# Side-chain substitutions in a minibinder against HslJ

The target is the heat shock protein HslJ from Intrasporangiaceae, or possibly one domain of it.

Target sequence: MTENVADNTAGNTAGNTAGNAIHGTEWTVQELGGEVTAPPKPQLSFGADGRLTGTTGVNRLMGEFEVRDGLLVVGNAATTRMAGPPEAMAQEQRLLELLGAEQAFVITGDRLEIGDGEAAALLVRPSIQPVPGEAAAGGAGSAETA

The site combines strands with neighboring loops, and the binder is a helical miniprotein of 76 residues.

Starting binder sequence: SNNAAWDALFKNPGWKDFFSENFEYPFDKDEALDKLEEFFEKMVEDGKITEDDKEELMEFFEEEIEEWLAYYEASQ

Structure prediction before any mutation:
């Protein structure tokens, strides 16, 4: 029997991967509460060891997470405290409120959705924007669509 | 292990408020490290972490705080 047995692969539901699929991943929060996030965009890193780190876009964030019964549970997330523009502070608050409750989540390729209601977040993998100059060029396009 | 120390820290009910209160910018690196050491010393006294765990946590936060303050200064 080969270790590449499709049986184990068939046991993984396509498109609705849960559990350990989120461990060892990093994400940029692209949308939050139905709105495109303002830069600097929040970023979340879900460590293989259950440690959550990242930025709210204004403040550094650290805590722990686990997957319990298919739900993402973030515990005791702490943040630094720096004041930012009102829009960025509101964005920070929405993110912290989302993470403060147990949330359904779905990973599909390069996309992670956390939550399933009005406050849900859409996250994308950070592989697209390695250079600040390129981000600025993309920002001009975003400004026209807002 | 270091993983067990991190788990104990995150499960400590006072950690979230302590962290937020003592890492409000601008903050002084040495004052923040003194406050952290006091917090971890209490955890050692309570049997939650070892003295070796405290040393490892202090080394971690010393490095992180330098990065956090550099980020803050660049954002001003």
């Amino acid at each position: 029997m080969t270790e590449n047995v499709a049986d184990n692969t068939a046991g993984n539901t396509a498109g609705n991967t849960a559990g350990n699929a989120i461990h060892g991943t990093e994400w940029t929060v692209q949308e939050l509460g139905g709105e495109v996030t303002a830069p600097p965009k929040p970023q979340l890193s879900f460590g293989a060891d259950g440690r959550l780190t990242g930025t709210t876009g204004v403040n550094r964030l650290m805590g722990e997470f686990e997957v319990r019964d298919g739900l993402l549970v973030v515990g005791n997330a702490a943040t630094t405290r720096m004041a930012g523009p009102p829009e960025a502070m509101a964005q920070e608050q929405r993110l912290l409120e989302l993470l403060g409750a147990e949330q359904a989540f779905v990973i599909t390729g390069d996309r992670l959705e956390i939550g399933d209601g009005e406050a849900a977040a859409l996250l994308v993998r950070p592989s697209i924007q390695p250079v600040p100059g390129e981000a600025a060029a993309g920002g001009a396009g975003s400004a026209e669509t807002a | 292990s270091n993983n067990a120390a991190w788990d104990a820290l995150f499960k400590n009910p006072g950690w979230k408020d302590f962290f937020s209160e003592n890492f409000e910018y601008p903050f002084d690196k040495d004052e923040a490290l003194d406050k952290l050491e006091e917090f971890f010393e209490k955890m050692v006294e309570d049997g939650k972490i070892t003295e070796d765990d405290k040393e490892e946590l202090m080394e971690f936060f010393e490095e992180e705080i330098e990065e956090w303050l550099a980020y803050y200064e660049a954002s001003q």

The target's strands present Arg51, Arg60, Met62, Gly63 and Glu64, while a loop supplies Asn76 through Met82. Every structure and every effect on binding described here is computed rather than measured. Each step modifies the baseline, the best design up to that point, and is compared with it.

## Step 1: Arginine in place of Lys16

Here is what arginine in place of Lys16 does to the binder: it lowers predicted affinity. The lysine, in helix 2, rests against target Ala77. Arginine keeps the positive charge on a broader group, but the variant cannot be placed reliably, so its contacts offer no explanation. Lysine stays.

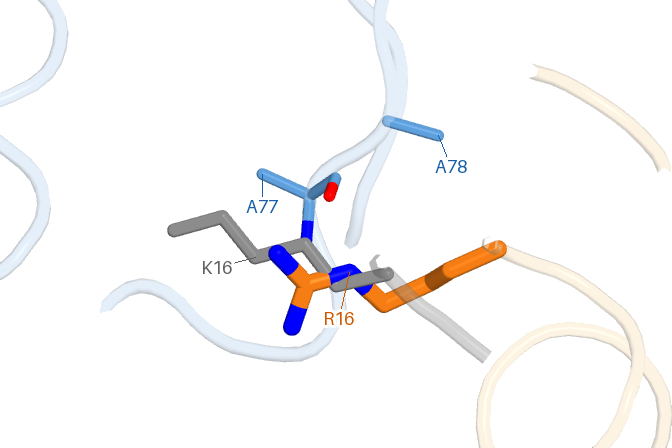
Arginine (orange) in place of Lys16 (gray), with target Ala77 and Ala78 (blue). Dashes in these pictures mark polar contacts in a single prediction; the text goes by what most predictions agree on, which may be fewer bonds.

## Step 2: Glycine in place of Glu24

With glycine in place of Glu24, the binder is predicted to hold the target much more firmly. This loop glutamate forms a salt bridge with target Arg81, whereas glycine only grazes target Thr80 and Met82. Binder Phe23 also loses its backbone hydrogen bond to Arg81.

In exchange, binder Phe10 and Lys16 settle against target Asn76, and binder Phe19 reaches target Arg60. Glycine's flexibility may let the helices seat better. This variant becomes the baseline.

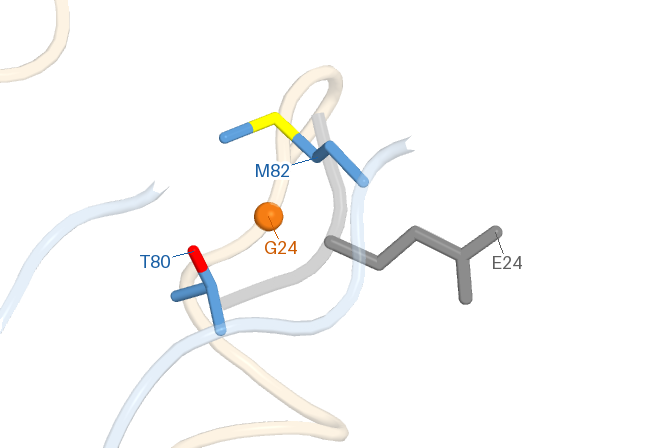
Glycine in place of Glu24 near target Thr80 and Met82, with the old binder overlaid on the new pose.

## Step 3: Leucine in place of Phe60

The binder is modified with leucine in place of Phe60, and its predicted affinity falls sharply. From helix 4, the ring touches target Arg51 and Met62. Leucine merely brushes Arg51, and the binder shifts. Although helix 1 gains hydrogen bonds, these apparently cannot replace the ring's packing. Phenylalanine stays.

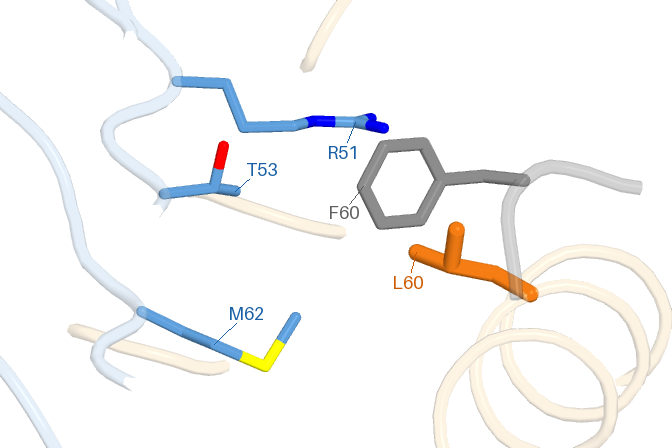
Leucine in place of Phe60, with target Arg51, Thr53 and Met62.

## Step 4: Glutamine in place of Trp68

When glutamine is introduced in place of Trp68, modelled binding is greatly weakened. The tryptophan in helix 4 covers target Arg60 and Met62. No dependable arrangement emerges for the variant, but a smaller, polar side chain is probably a poor substitute for that broad ring. The baseline is unchanged.

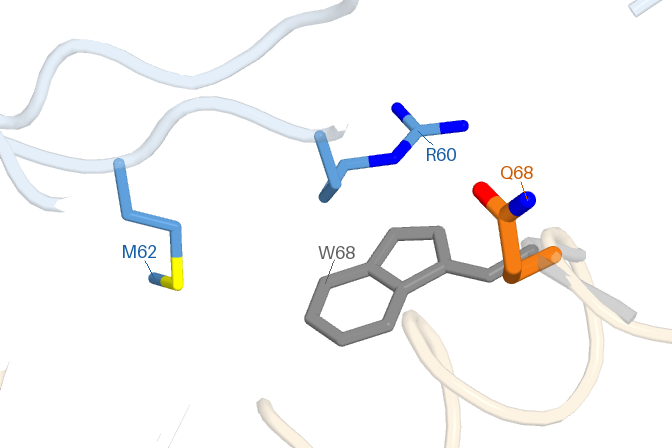
Glutamine in place of Trp68, overlaid on the earlier pose, with target Arg60 and Met62.

## Step 5: Valine in place of Phe19

Valine in place of Phe19 lowers predicted affinity greatly. The ring extends from helix 2 to target Arg60 and Met62 on the strand and Ala78, Thr79 and Thr80 in the loop. The variant's placement is uncertain, though valine is plausibly too short to span these surfaces. Phenylalanine is retained.

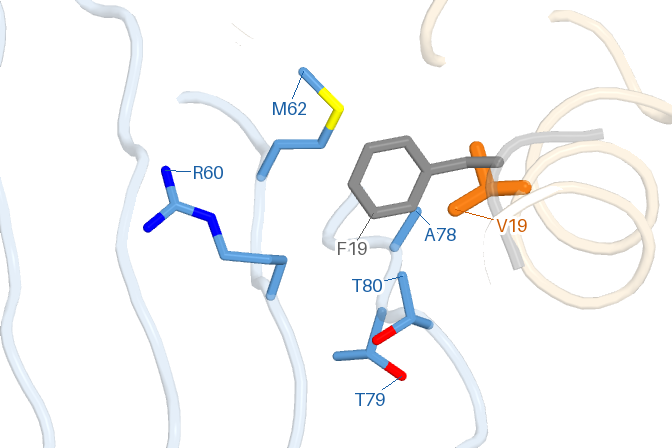
Valine in place of Phe19, with target Arg60, Met62 and Ala78 through Thr80.

## Step 6: Phenylalanine, alanine and aspartate in place of Trp6, Ser20 and Glu55

With phenylalanine in place of Trp6, alanine in place of Ser20 and aspartate in place of Glu55, the binder is expected to hold the target more firmly. Position 6, in helix 1, keeps contact with target Arg51 but releases Met62. Position 20, in helix 2, stays against target Arg81 while losing a hydrogen bond to it and contact with Thr80. Position 55, in helix 4, makes no lasting target contact in either form.

Alanine's preference for helices may help, but no substitution can be credited separately. All three enter the baseline.

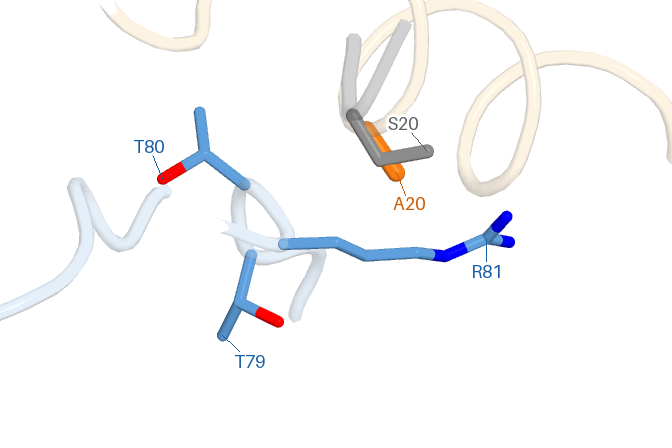
Alanine in place of Ser20, with target Thr79, Thr80 and Arg81.

## Step 7: Tyrosine in place of Trp68

The binder receives tyrosine in place of Trp68, and its computed affinity falls. The smaller ring still meets target Arg60 but loses Met62. A new hydrogen bond from binder Tyr71 to target Thr55 seems insufficient compensation, suggesting that ring size matters here. Tryptophan stays.

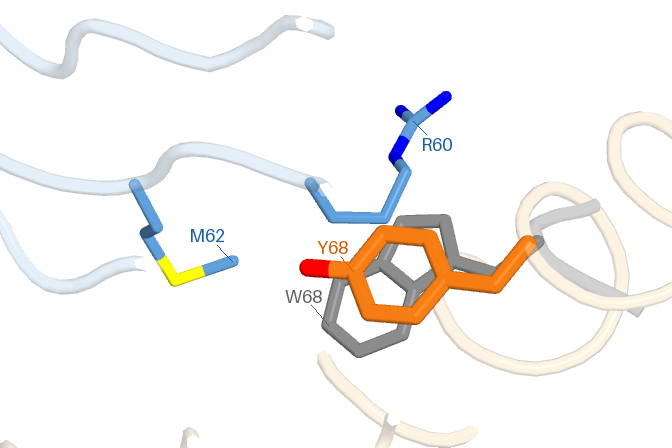
Tyrosine in place of Trp68, with target Arg60 and Met62.

## Step 8: Asparagine in place of Phe19

When asparagine is introduced in place of Phe19, predicted binding is severely weakened. The ring that links target Met62 to the loop around Thr79 is gone, and the variant has no trustworthy placement. Together with the valine result, this suggests a need for nonpolar bulk. The baseline stands.

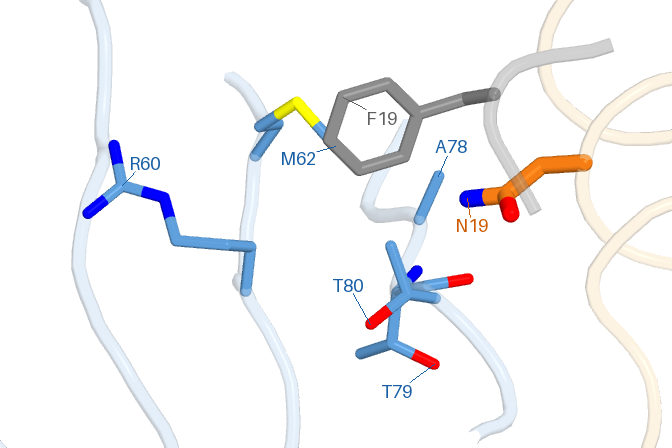
Asparagine in place of Phe19, with target Arg60, Met62 and Ala78 through Thr80.

## Step 9: Asparagine in place of Phe10

Here is what asparagine in place of Phe10 does: it sharply lowers predicted affinity. The helix 1 ring lies across target Arg51, Met62, Gly63 and Glu64. Asparagine hydrogen-bonds to that glutamate and touches target Asn76 but abandons the rest. The polar bond probably cannot repay the lost packing, and the substitution is dropped.

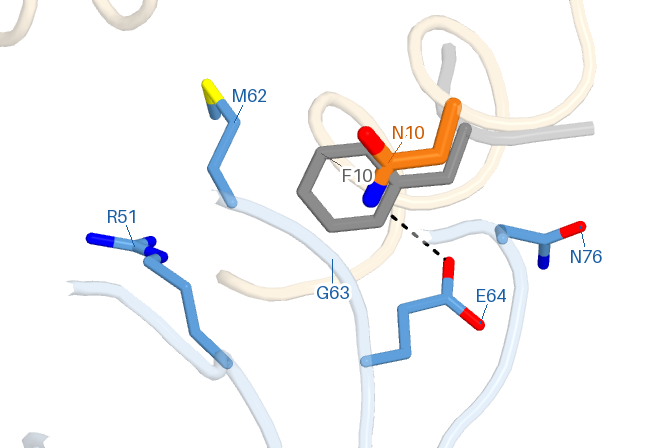
Asparagine in place of Phe10, with target Arg51, Met62 through Glu64, and Asn76.

## Step 10: Tyrosine, isoleucine and methionine in place of Ala20, Phe23 and Tyr72

With tyrosine in place of Ala20, isoleucine in place of Phe23 and methionine in place of Tyr72, the binder is predicted to hold the target less firmly. In a shifted pose, binder Tyr20 and loop residue Ile23 form backbone hydrogen bonds with target Thr79 and Arg81, respectively. Position 72, in helix 4, leaves target Met82 for Pro40, Gly57 and Val58.

The salt bridge between binder Asp17 and target Arg81 also disappears. The effects of the three substitutions cannot be separated, and none is kept.

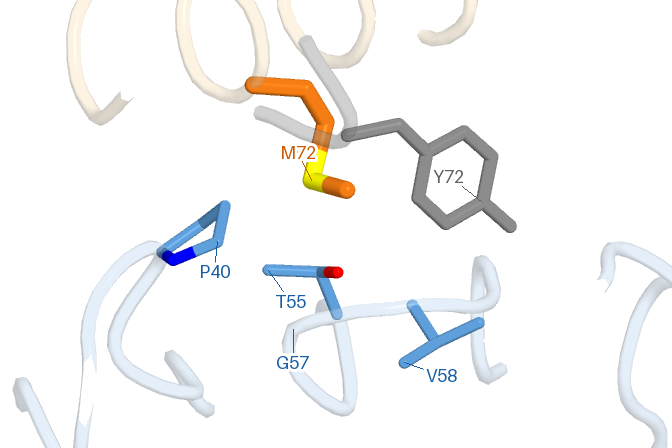
Methionine in place of Tyr72 near target Pro40, Thr55, Gly57 and Val58, with the old binder overlaid on the new pose.

## Step 11: Valine in place of Tyr72

The binder is modified with valine in place of Tyr72, and its modelled affinity falls steeply. Tyrosine leans on target Met82, whereas valine finds no steady partner. Binder Trp68 also slips off target Met62, so the disturbance seems to spread along helix 4, despite a new salt bridge from binder Glu64 to target Arg60. Tyrosine stays.

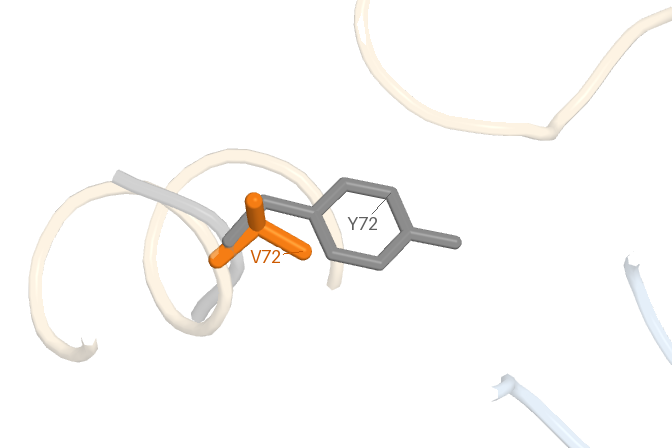
Valine in place of Tyr72, with the old binder overlaid on the new pose and no target residue near enough to draw.

## Step 12: Valine in place of Ala20

When valine is introduced in place of Ala20, predicted binding is much weakened. Both residues touch target Arg81, but with valine the binder moves and its Asp17 loses the salt bridge to that arginine. The branched side chain may crowd this close approach. Alanine is retained.

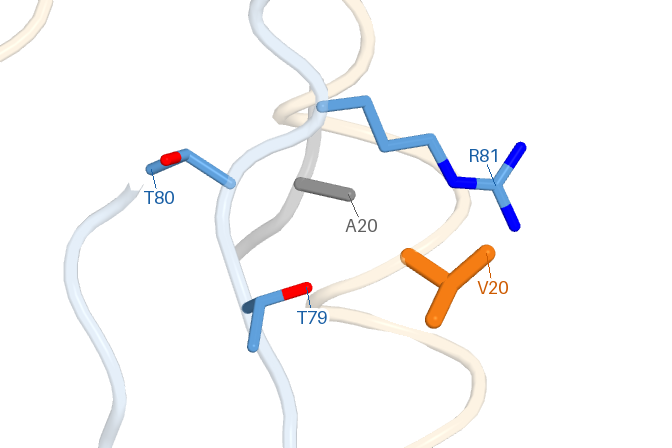
Valine in place of Ala20, with target Thr79, Thr80 and Arg81.

## Step 13: Tyrosine in place of Phe10

Tyrosine in place of Phe10 lowers computed affinity. It keeps the contacts from target Met62 through Glu64, trades Arg51 for Asn76, and hydrogen-bonds to the backbone of Gly63. Removing water from the added hydroxyl may cost more than the bond returns. The baseline is unchanged.

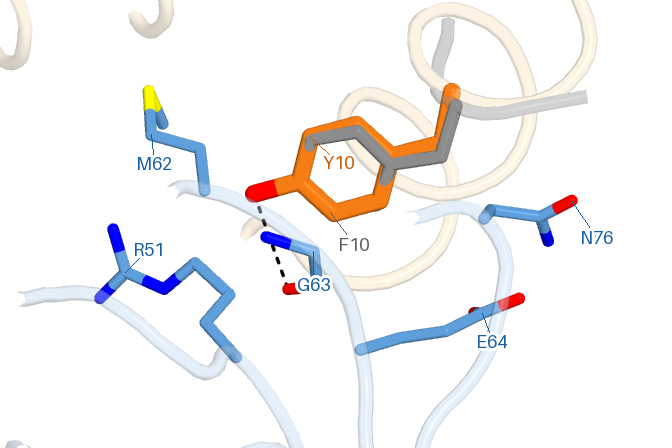
Tyrosine in place of Phe10, with target Arg51, Met62 through Glu64, and Asn76.

## Step 14: Glutamine in place of Ala20

With glutamine in place of Ala20, the binder is expected to hold the target far less firmly. Contact with target Arg81 persists, but the salt bridge from binder Asp17 is again lost. Glutamine suits helices better than valine does, so size is the likelier shared problem. Alanine stays.

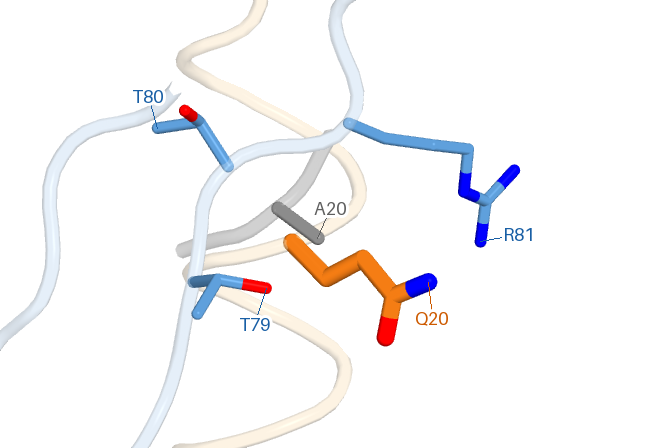
Glutamine in place of Ala20, with target Thr79, Thr80 and Arg81.

## Step 15: Leucine in place of Tyr72

The binder receives leucine in place of Tyr72, and its predicted affinity falls greatly. Leucine scarcely reaches target Met82, the tyrosine's partner. As with valine, binder Trp68 exchanges target Met62 for Asn59. Hydrophobicity alone appears inadequate without the ring's reach, and tyrosine is kept.

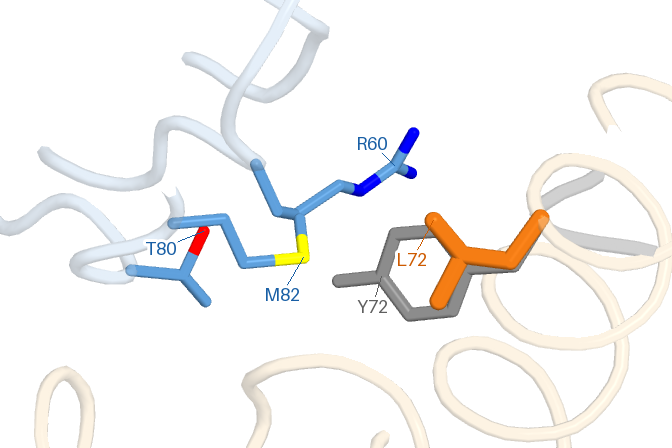
Leucine in place of Tyr72, with target Arg60, Thr80 and Met82.

## Step 16: Aspartate, methionine and glutamate in place of Gly14, Phe19 and Gly24

When the baseline takes aspartate in place of Gly14, methionine in place of Phe19 and glutamate in place of Gly24, modelled binding is greatly weakened. Position 14, in helix 2, remains without steady target contact, and Met19 keeps the ring's partners except target Arg60.

Binder Glu24 returns to target Arg81, restoring the loop's backbone hydrogen bonds, while the pose shifts and binder Asp17 loses its salt bridge. Reversing step 2 probably contributes, though the other substitutions may too. All are discarded.

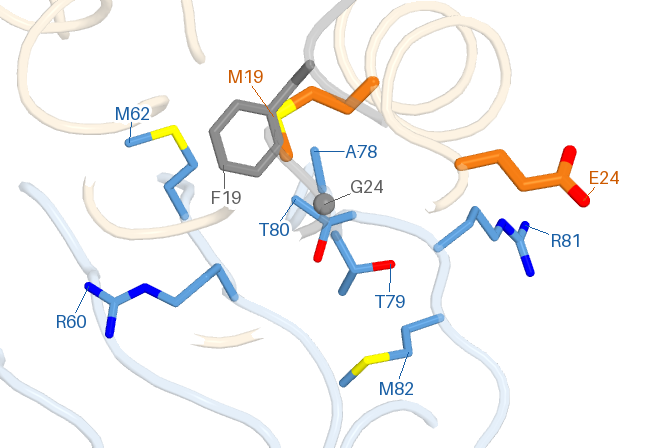
Methionine in place of Phe19 and glutamate in place of Gly24, with target Arg60, Met62 and Ala78 through Met82.

## Step 17: Methionine in place of Phe10

Here is what methionine in place of Phe10 does: it raises predicted affinity. Like tyrosine, it covers target Met62 through Glu64 and trades Arg51 for Asn76, so that trade alone cannot explain the gain. Binder Phe6 now also lies along the same stretch of strand. A flexible, nonpolar chain may let both helix 1 residues fit closely. This variant becomes the baseline.

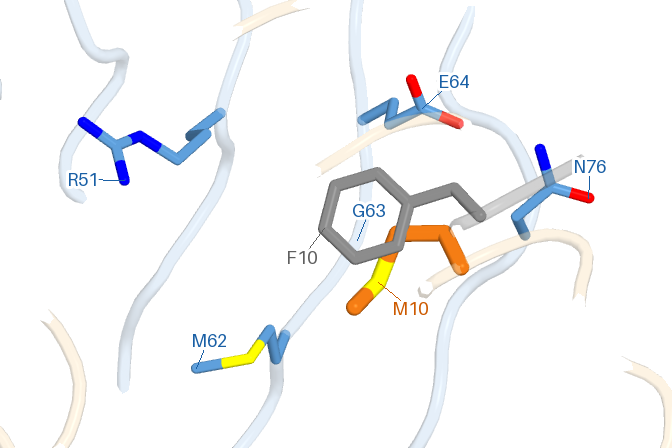
Methionine in place of Phe10, with target Arg51, Met62 through Glu64, and Asn76.

## Step 18: Lysine, glutamate and tyrosine in place of Asn2, Asp7 and Phe19

With lysine in place of Asn2, glutamate in place of Asp7 and tyrosine in place of Phe19, the binder is predicted to hold the target less firmly. In helix 1, Lys2 turns a glancing contact with target Asp49 into a fuller one and hydrogen-bonds to the backbone of target Ala48. Position 7 still puts a negative charge beside target Glu64.

Binder Tyr19 keeps the phenylalanine's partners, while Met10 loses target Gly63. These contacts do not clearly explain the decline, and the baseline stands.

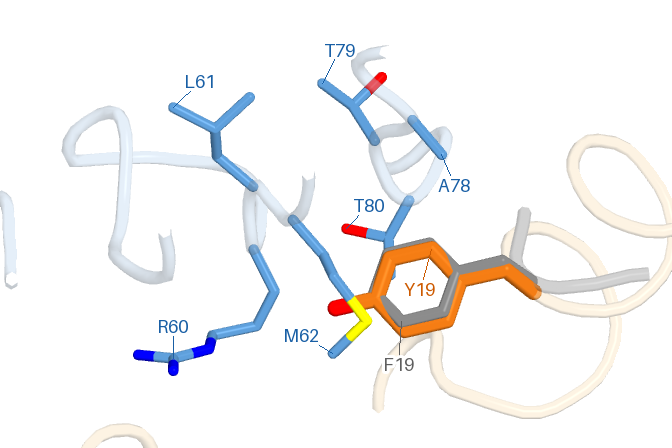
Tyrosine in place of Phe19, with target Arg60 through Met62 and Ala78 through Thr80.

## The resulting design

The best design comes from step 17, with a confidently modelled interface and much stronger predicted binding than the start. Its substitutions give it Phe6, Met10, Ala20, Gly24 and Asp55.

Final binder sequence: SNNAAFDALMKNPGWKDFFAENFGYPFDKDEALDKLEEFFEKMVEDGKITEDDKDELMEFFEEEIEEWLAYYEASQ

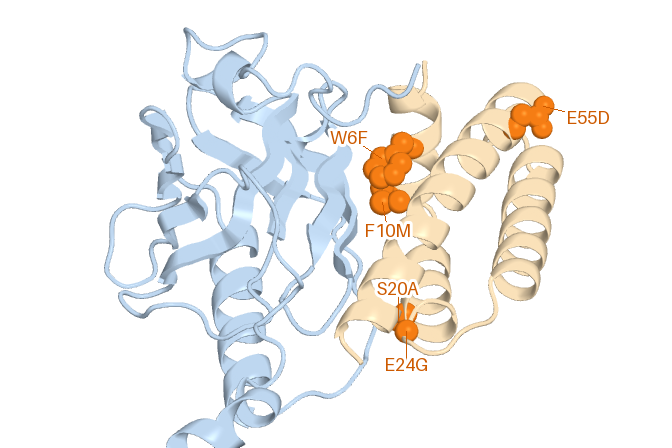
The final complex, with the target pale blue, the binder pale orange and side chains that differ from the start as orange spheres.

## What this target wants from a binder

The predictions favor large nonpolar side chains around target Met62: binder Phe6 and Met10 from helix 1, Phe19 from helix 2, and Phe60, Phe61 and Trp68 from helix 4. Binder Tyr72 extends this cover to target Met82. Among the residues tried, rings fare best at positions 19, 60, 68 and 72, while position 10 prefers flexible methionine.

Near target Arg81, the predictions favor small binder residues: glycine at 24, and alanine at 20, which appears to leave room for the salt bridge from Asp17. They argue against enlarging position 20, shrinking the rings at 19, 60, 68 and 72, or adding polar groups at 10. New hydrogen bonds repeatedly fail to make up for lost packing on this surface.